Minibinder design against a thioredoxin domain-containing protein from Microbacterium

The binder covers a surface near the C-terminus of this Microbacterium thioredoxin domain-containing protein, made up of an exposed strand edge, a short loop and one face of the helix that follows. All structures and binding outcomes here come from calculation, and none has been measured in an assay.

Target sequence: MFEGVTETGEAVSSDDFLGDVLVVNFWYAACGPCIVEAPLLEQVWQKSKDEDVSFLGVNTYDQPATALSFAKDNGVTYPSVIDVVDGRVKLAFAQVTPIQATPTTLVIDRQGRVAARIIGQLASASILSTLVSDALDEDSP

Starting binder sequence: QKFVEYDIPPDEAFERVMKKRLPPGYALPYVEGASTIIEVPLPDGSTLVFAIKDGKLYAVIRR

Predicted starting complex, target first:
């Protein structure tokens, strides 16, 4: 359960994502591994955006203008909540799973449960795609 | 050895373990300098944990 404002000034809340698999990525602009993984996250977003999947960044240290420049420079098209002032969005996720490294990527299933936690730089788009596909399928033996 | 080293690319190994086409190991090696840790909670309350180090995937179920 969270509420926040994106880098473009739009309000977002956890209610906007009900019924979707939600990929949450914790990042900031000066984070080298965040830069390296950005195109991989975007590849998965582009492949999955027409399914019941949403992506949301949570920017932990930057002002909106810096987050916008990062998105433009790195081709990121999904929104990020700017969480620098009080860290409330990060705190909301921390209540159900540890978030002590940046980057961290969470895959949240349709019921709002943490289906996976990726700590550190995403190594390949296919890893995240597999996790998202598994979460969409819920009965993946 | 309790470690299972998969002799295929790490993303392929990851997919096969997730789809239960390969078994996880019984422990992770000490993964100082691992670039990525992936944790997948399982229905029985255990956690499937992956580590990627030096281009290789390792996997274990942690109770």
């Amino acid at each position: 359960m969270f509420e926040g404002v994106t880098e473009t000034g739009e309000a977002v809340s956890s209610d906007d994502f009900l019924g979707d698999v939600l990929v949450v990525n914790f990042w900031y602009a000066a984070c080298g591994p965040c830069i390296v993984e950005a195109p991989l996250l975007e590849q998965v977003w582009q492949k999955s955006k027409d399914e019941d999947v949403s992506f949301l960044g949570v920017n932990t240290y930057d002002q909106p203008a810096t987050a916008l420049s990062f998105a433009k420079d790195n081709g990121v098209t999904y929104p990020s909540v700017i969480d620098v002032v009080d860290g409330r969005v990060k705190l909301a996720f921390a209540q159900v799973t540890p978030i002590q490294a940046t980057p961290t990527t969470l895959v949240i299933d349709r019921q709002g449960r943490v289906a996976a936690r990726i700590i550190g730089q995403l190594a390949s788009a296919s890893i995240l795609s597999t996790l998202v596909s598994d979460a969409l399928d819920e009965d993946s033996p | 050895q309790k470690f299972v080293e998969y002799d295929i690319p790490p993303d392929e190994a990851f997919e096969r373990v997730m789809k239960k086409r390969l078994p996880p190991g019984y422990a992770l090696p000490y993964v100082e300098g691992a670039s990525t840790i992936i944790e997948v909670p399982l229905p029985d309350g255990s956690t499937l944990v992956f580590a990627i180090k030096d281009g290789k995937l390792y996997a274990v179920i942690r109770r």

In the starting model, the binder's first strand pairs with the target's edge strand, through backbone hydrogen bonds from I37 to target I119 and from E39 to target R117. E39 also forms a salt bridge with R117, and I38 rests against target I118 and I127. The binder's first helix lays F14 and M18 across the target helix, while D11 hydrogen-bonds to target S126.

Each round mutates the reference, meaning the best design so far, and is compared with it. All mutations are in the binder. They come in groups, so explanations involving any one of them are inferences.

Round 1 changes D to Y at position 11, I to Y at position 37 and V to I at position 40, and predicted binding is weaker. Y11 gives up the hydrogen bond to target S126 for one to the backbone of A123, and leans on A123, S124 and I127. Y37 keeps the strand pairing, and I40 reaches target A116 and L131 more fully. The added contact does not account for the decline, and the starting design remains the reference.

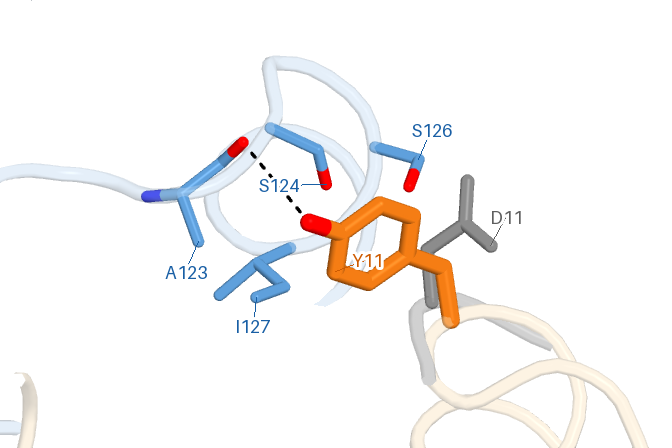
D to Y at position 11 near target A123, S124, S126 and I127, with the old side chain gray, the new one orange and target residues blue. The close-ups each come from a single predicted structure, whose polar contacts are dashed; the text goes by what most predictions agree on, which may be fewer bonds.

Round 2 brings E to K at position 15, V to M at position 40 and P to E at position 41. Predicted affinity falls. All three positions only graze the target before and after, so the contacts offer little explanation. Reversing the charge at position 15 or losing a rigid proline from the strand could contribute.

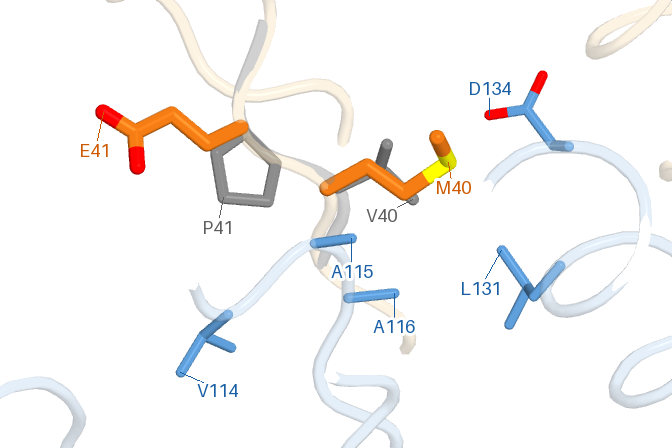
V to M at position 40 and P to E at position 41, with target V114, A115, A116, L131 and D134.

In round 3, D to K at position 11, F to W at position 14 and E to D at position 39 leave the design strongly disfavored by the calculation. The binder can no longer be placed reliably. Tryptophan may be too bulky for the spot F14 fills among target I127, T130 and L131, and the shorter aspartate may struggle to reach R117.

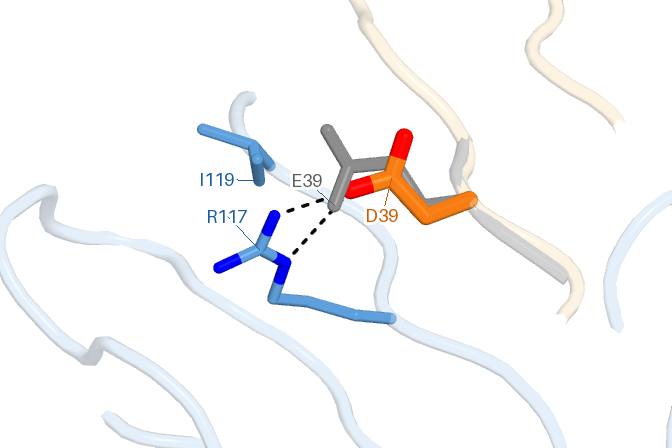
E to D at position 39, with target R117 and I119.

Round 4 combines D to K at position 11, K to M at position 20 and I to V at position 38, and it underperforms in silico. K11 loses hold of target S126, while position 20 stays off the interface. The smaller V38 still meets target I118 but trades I127 for L131. Binder R62 also comes near target R117, a potentially repulsive meeting of positive charges.

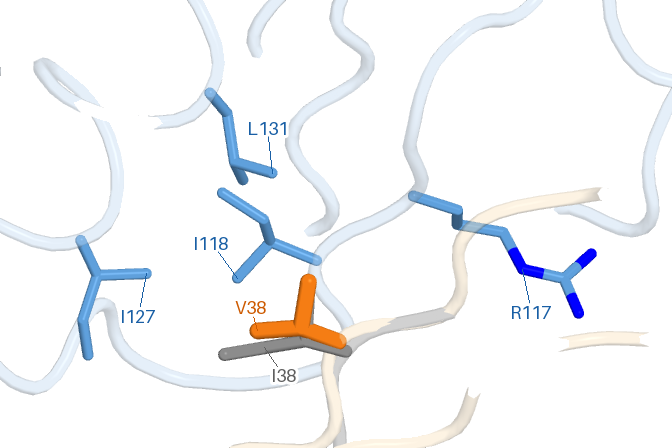
I to V at position 38, with target R117, I118, I127 and L131.

Round 5 introduces P to V at position 10, R to K at position 21 and A to P at position 34. Predicted binding is stronger, and this becomes the reference. V10 just brushes target I127, and neither loop residue makes a lasting contact. Nearby, binder D11 moves its hydrogen bond from target S126 to S124 while staying against S126, and binder I52 settles on A123. The gain may reflect a small adjustment in how the binder sits.

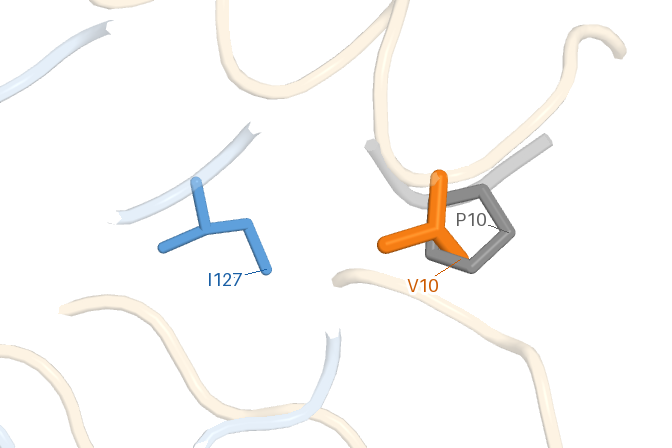
P to V at position 10, with target I127.

With P to V at position 29 and G to D at position 33, round 6 outperforms the reference in silico and replaces it. Both positions lie in a loop and make no persistent target contact. Binder E15 and I52 actually ease away from target T130 and A123, so the contacts do not explain the gain. An effect on the binder's own fold is possible.

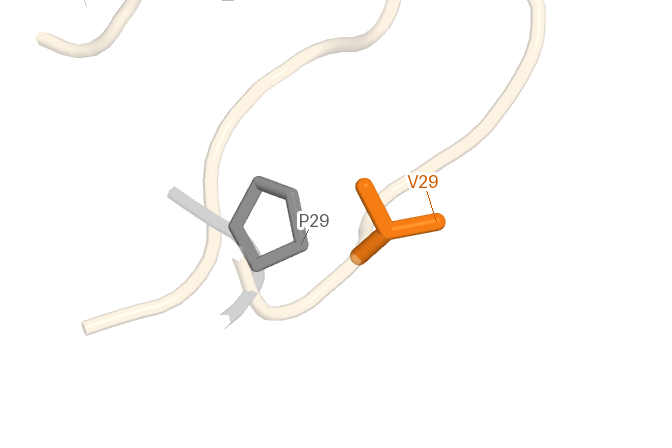
P to V at position 29, with no target residue close enough to draw.

Round 7 changes E to D at position 15 and I to F at position 38, and predicted affinity falls sharply. D15 only skims target T130. F38 still lies against target I118 and I127, but binder M18 loses its packing with T130, L131 and D134. The larger ring may be wedging the two helices apart. The round 6 design stays in place.

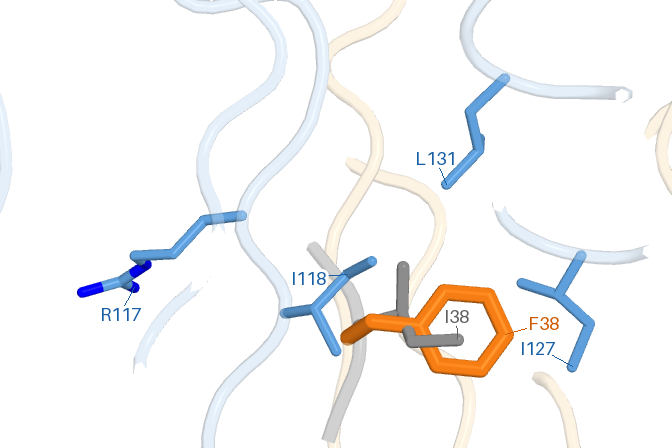
I to F at position 38, with target R117, I118, I127 and L131.

Round 8 pairs S to V at position 35 with E to S at position 39. Predicted binding is much weaker. Position 35 remains marginal, and S39 keeps the backbone hydrogen bond to target R117 but has no charge for the salt bridge. Binder I37 and I38 also slip from target I119 and I127, suggesting that the charge pair helps seat the whole strand.

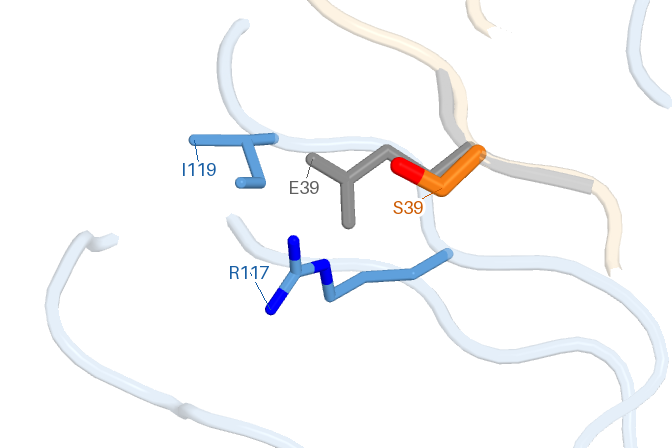
E to S at position 39, with target R117 and I119.

The mutations in round 9 are M to K at position 18, S to H at position 35 and V to I at position 40. The design underperforms by a wide margin in silico. K18 gains a salt bridge to target D134 and keeps T130, but loses the methionine's contact with L131. H35 stays peripheral. I40 now meets L131, and binder D11 and E15 gain hydrogen bonds to S126 and T130, yet these additions apparently cannot replace nonpolar cover at position 18.

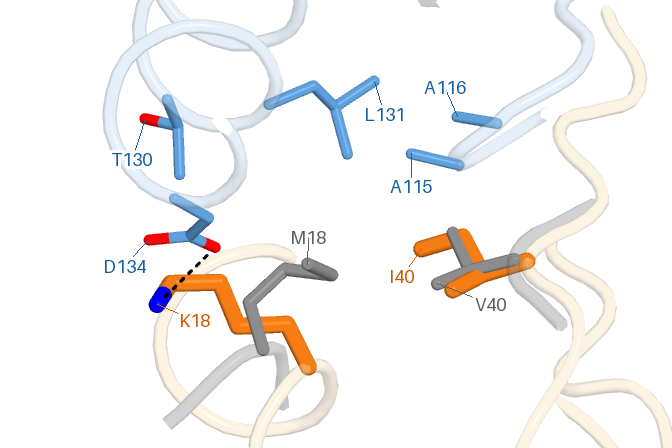
M to K at position 18 and V to I at position 40, with target A115, A116, T130, L131 and D134.

Round 10 makes F to L at position 14, I to L at position 38 and V to A at position 40, and predicted affinity drops steeply. No dependable bound arrangement emerges. The residues are all still nonpolar, but two shrink and one changes its branching, which may spoil the fit around target I118, I127 and L131.

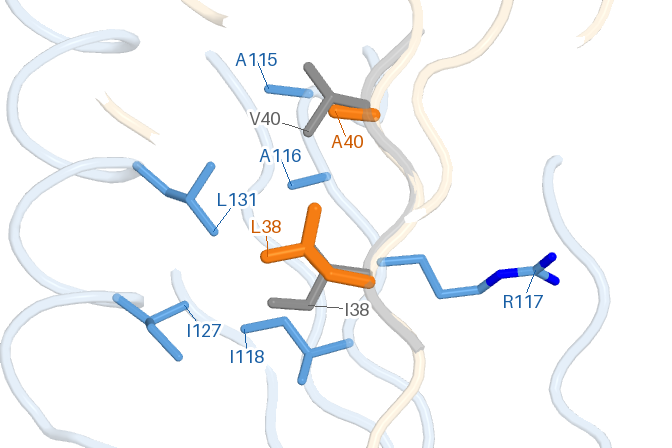
I to L at position 38 and V to A at position 40, with target A115 to I118, I127 and L131.

Round 11, with E to N at position 15, I to L at position 38 and V to L at position 40, is heavily disfavored by the calculation. N15 makes only a glancing contact with target T130. L38 keeps I118 but shifts from I127 to L131, which L40 also meets, and binder M18 comes away from T130 and L131. The leucines may crowd it out, suggesting that shape matters as well as hydrophobicity.

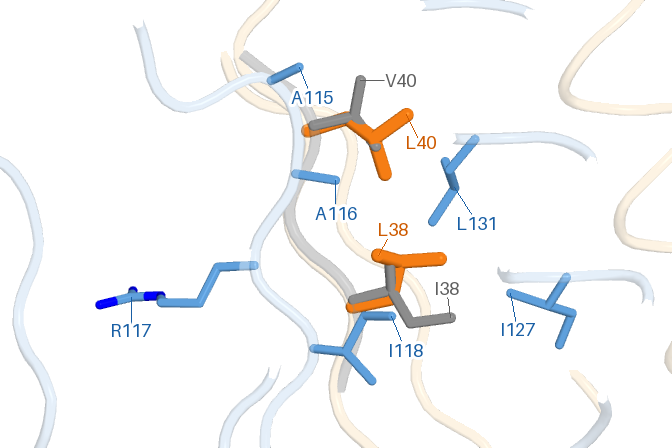
I to L at position 38 and V to L at position 40, with target A115 to I118, I127 and L131.

Round 12 changes M to S at position 18, I to S at position 37 and I to V at position 38. Predicted binding is far weaker. S18 is too short to cover the target helix, and V38 retains target I118 but loses I127. S37 preserves the pairing with I119. Small gains by binder D11, E39 and I52 seem unable to offset the lost hydrophobic bulk.

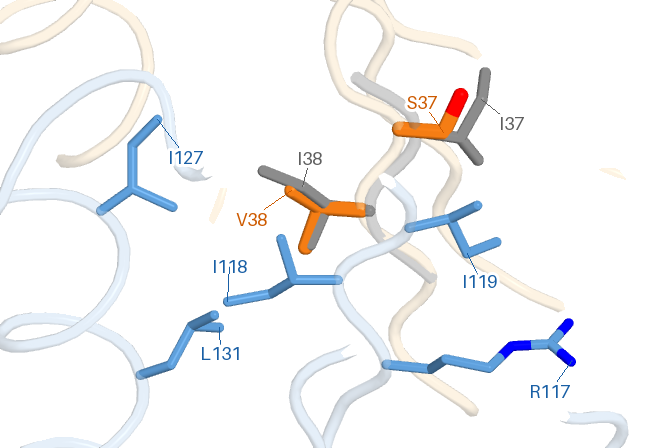
I to V at position 38 and I to S at position 37, with target R117, I118, I119, I127 and L131.

In round 13 the mutations are K to N at position 20, P to E at position 24 and V to S at position 29. Predicted affinity rises, making this the new reference. None of the three engages the target, but binder K21, carried since round 5, now forms a salt bridge with target D134. The changes around it may reposition the loop so that the lysine can reach, while M18 stays in place.

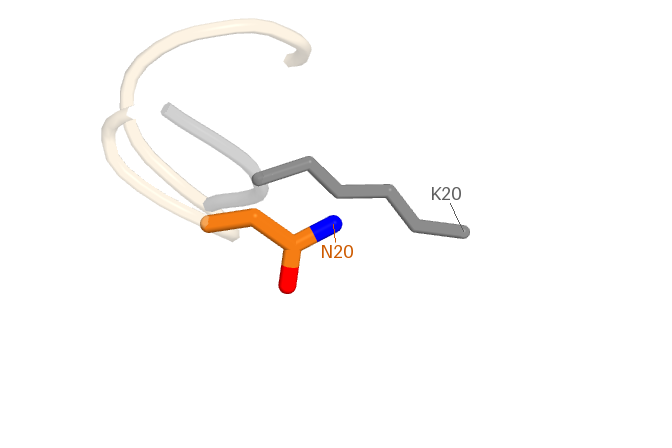
K to N at position 20, with no target residue close enough to draw.

Round 14 applies K to S at position 21 and I to S at position 38, and it falls far short in silico. The model finds no trustworthy placement for the binder. Serine can supply neither the charge that pairs with target D134 nor the nonpolar surface that covers I118 and I127, and either loss could matter.

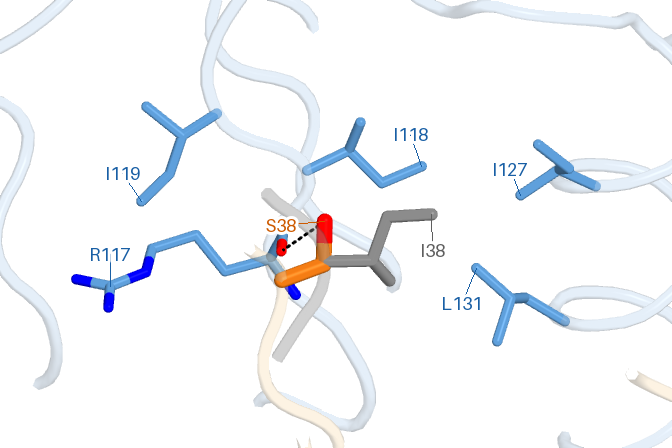
I to S at position 38, with target R117, I118, I119, I127 and L131.

After F to M at position 14, E to Y at position 15 and K to R at position 21 in round 15, predicted binding is much weaker. M14 holds target I127 and L131 but misses T130. Y15 loses the hydrogen bond that E15 makes to target S126 in this reference. R21 does not sustain the bridge to D134, so positive charge alone appears insufficient there.

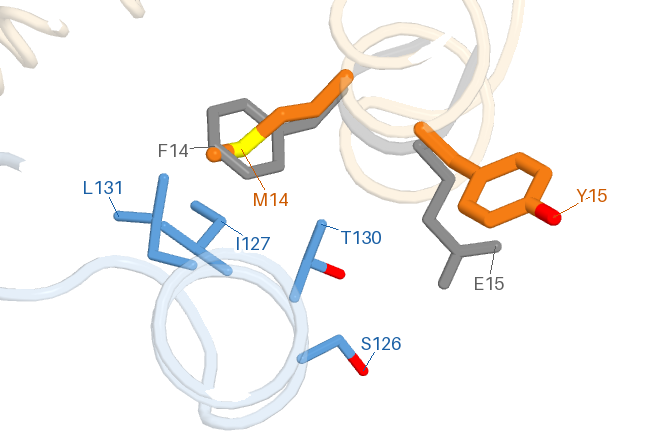
F to M at position 14 and E to Y at position 15, with target S126, I127, T130 and L131.

Round 16 changes D to G at position 11, K to E at position 21 and I to T at position 52. The calculation strongly disfavors it. G11 has no side chain to bond with target S124, and E21, now the same charge as target D134, loses that partner. T52 sits closer to A123, but binder E15 and M18 let go of S126 and D134. The binder helix seems to loosen at both ends.

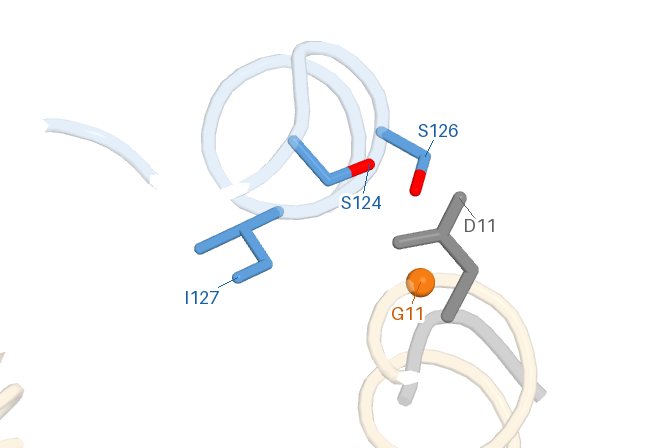
D to G at position 11, with target S124, S126 and I127.

Round 17 tries F to A at position 14, E to R at position 15 and M to G at position 18, and predicted affinity falls a long way. A14 meets target S126 and I127 but not T130 or L131, G18 scarcely reaches the surface, and R15 loses the S126 hydrogen bond. Binder V17 moves onto L131, but the K21 salt bridge goes. Removing both large nonpolar side chains probably leaves the target helix poorly covered.

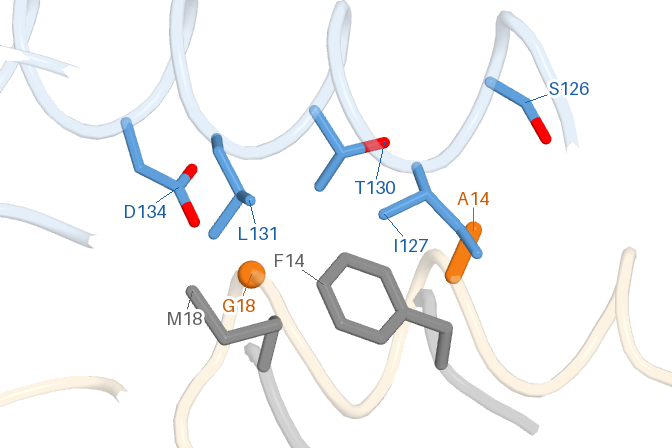
F to A at position 14 and M to G at position 18, with target S126, I127, T130, L131 and D134.

Round 18 combines K to F at position 21 with I to V at position 37. Predicted binding is weaker. V37 maintains both the backbone bond and the side-chain contact with target I119, whereas F21 merely grazes D134. The missing salt bridge is the likelier cause.

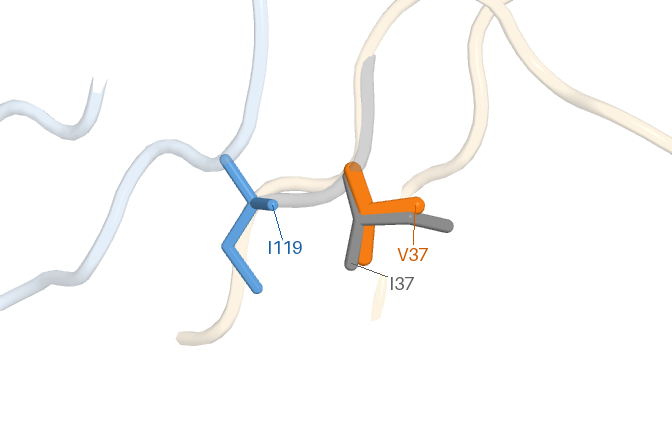
I to V at position 37, with target I119.

Round 19 makes I to W at position 38 and V to L at position 40, and the design badly underperforms in silico. The complex cannot be modelled with confidence. Both strand residues grow, and tryptophan in particular may not fit beside target I118 and I127.

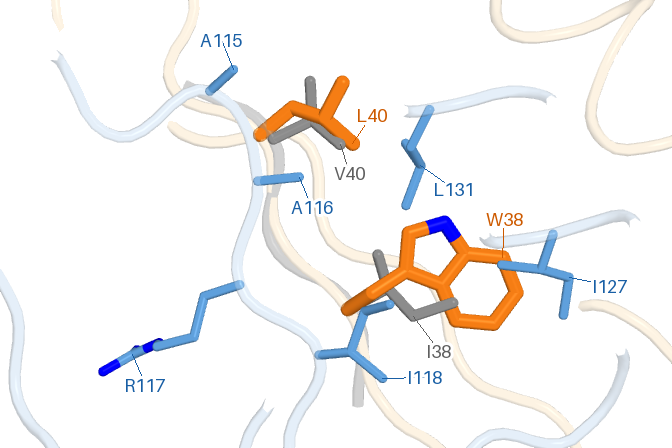
I to W at position 38 and V to L at position 40, with target A115 to I118, I127 and L131.

The best design overall comes from round 13, with a confidently modelled interface and far stronger predicted binding than the start. It carries V10, K21 and P34 from round 5, D33 from round 6, and N20, E24 and S29 from round 13.

Final binder sequence: QKFVEYDIPVDEAFERVMKNKLPEGYALSYVEDPSTIIEVPLPDGSTLVFAIKDGKLYAVIRR

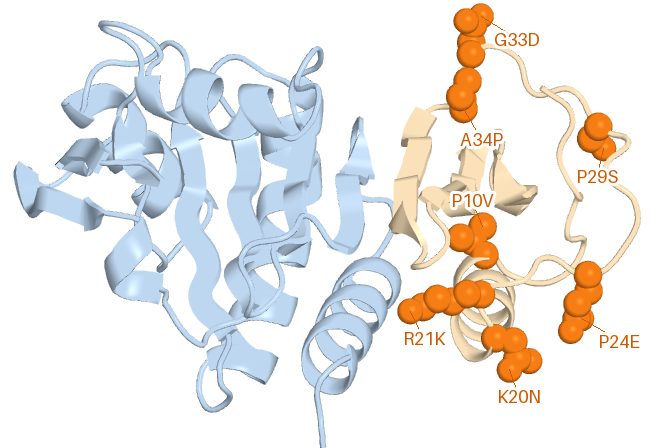
The final complex, with the target pale blue, the binder pale orange and side chains that differ from the start as orange spheres.

The predictions favor a binder that pairs with the target's edge strand and covers the nonpolar patch beside it. That means backbone bonds from positions 37 and 39 to target I119 and R117, with T36 bonding to the backbone of Q121. The preferred core has isoleucine at 38 against target I118 and I127, and phenylalanine at 14 and methionine at 18 over the helix around T130 and L131. At the rim, the predictions favor glutamate at 39 for target R117, lysine at 21 for D134, and acidic residues at 11 and 15 for S124 and S126.

They disfavor designs that shrink, enlarge or reshape the core side chains, replace V40, or remove the rim charges, although no mutation is tested alone. Every predicted gain leaves the original contact residues intact and comes from changes around them, mostly in loops.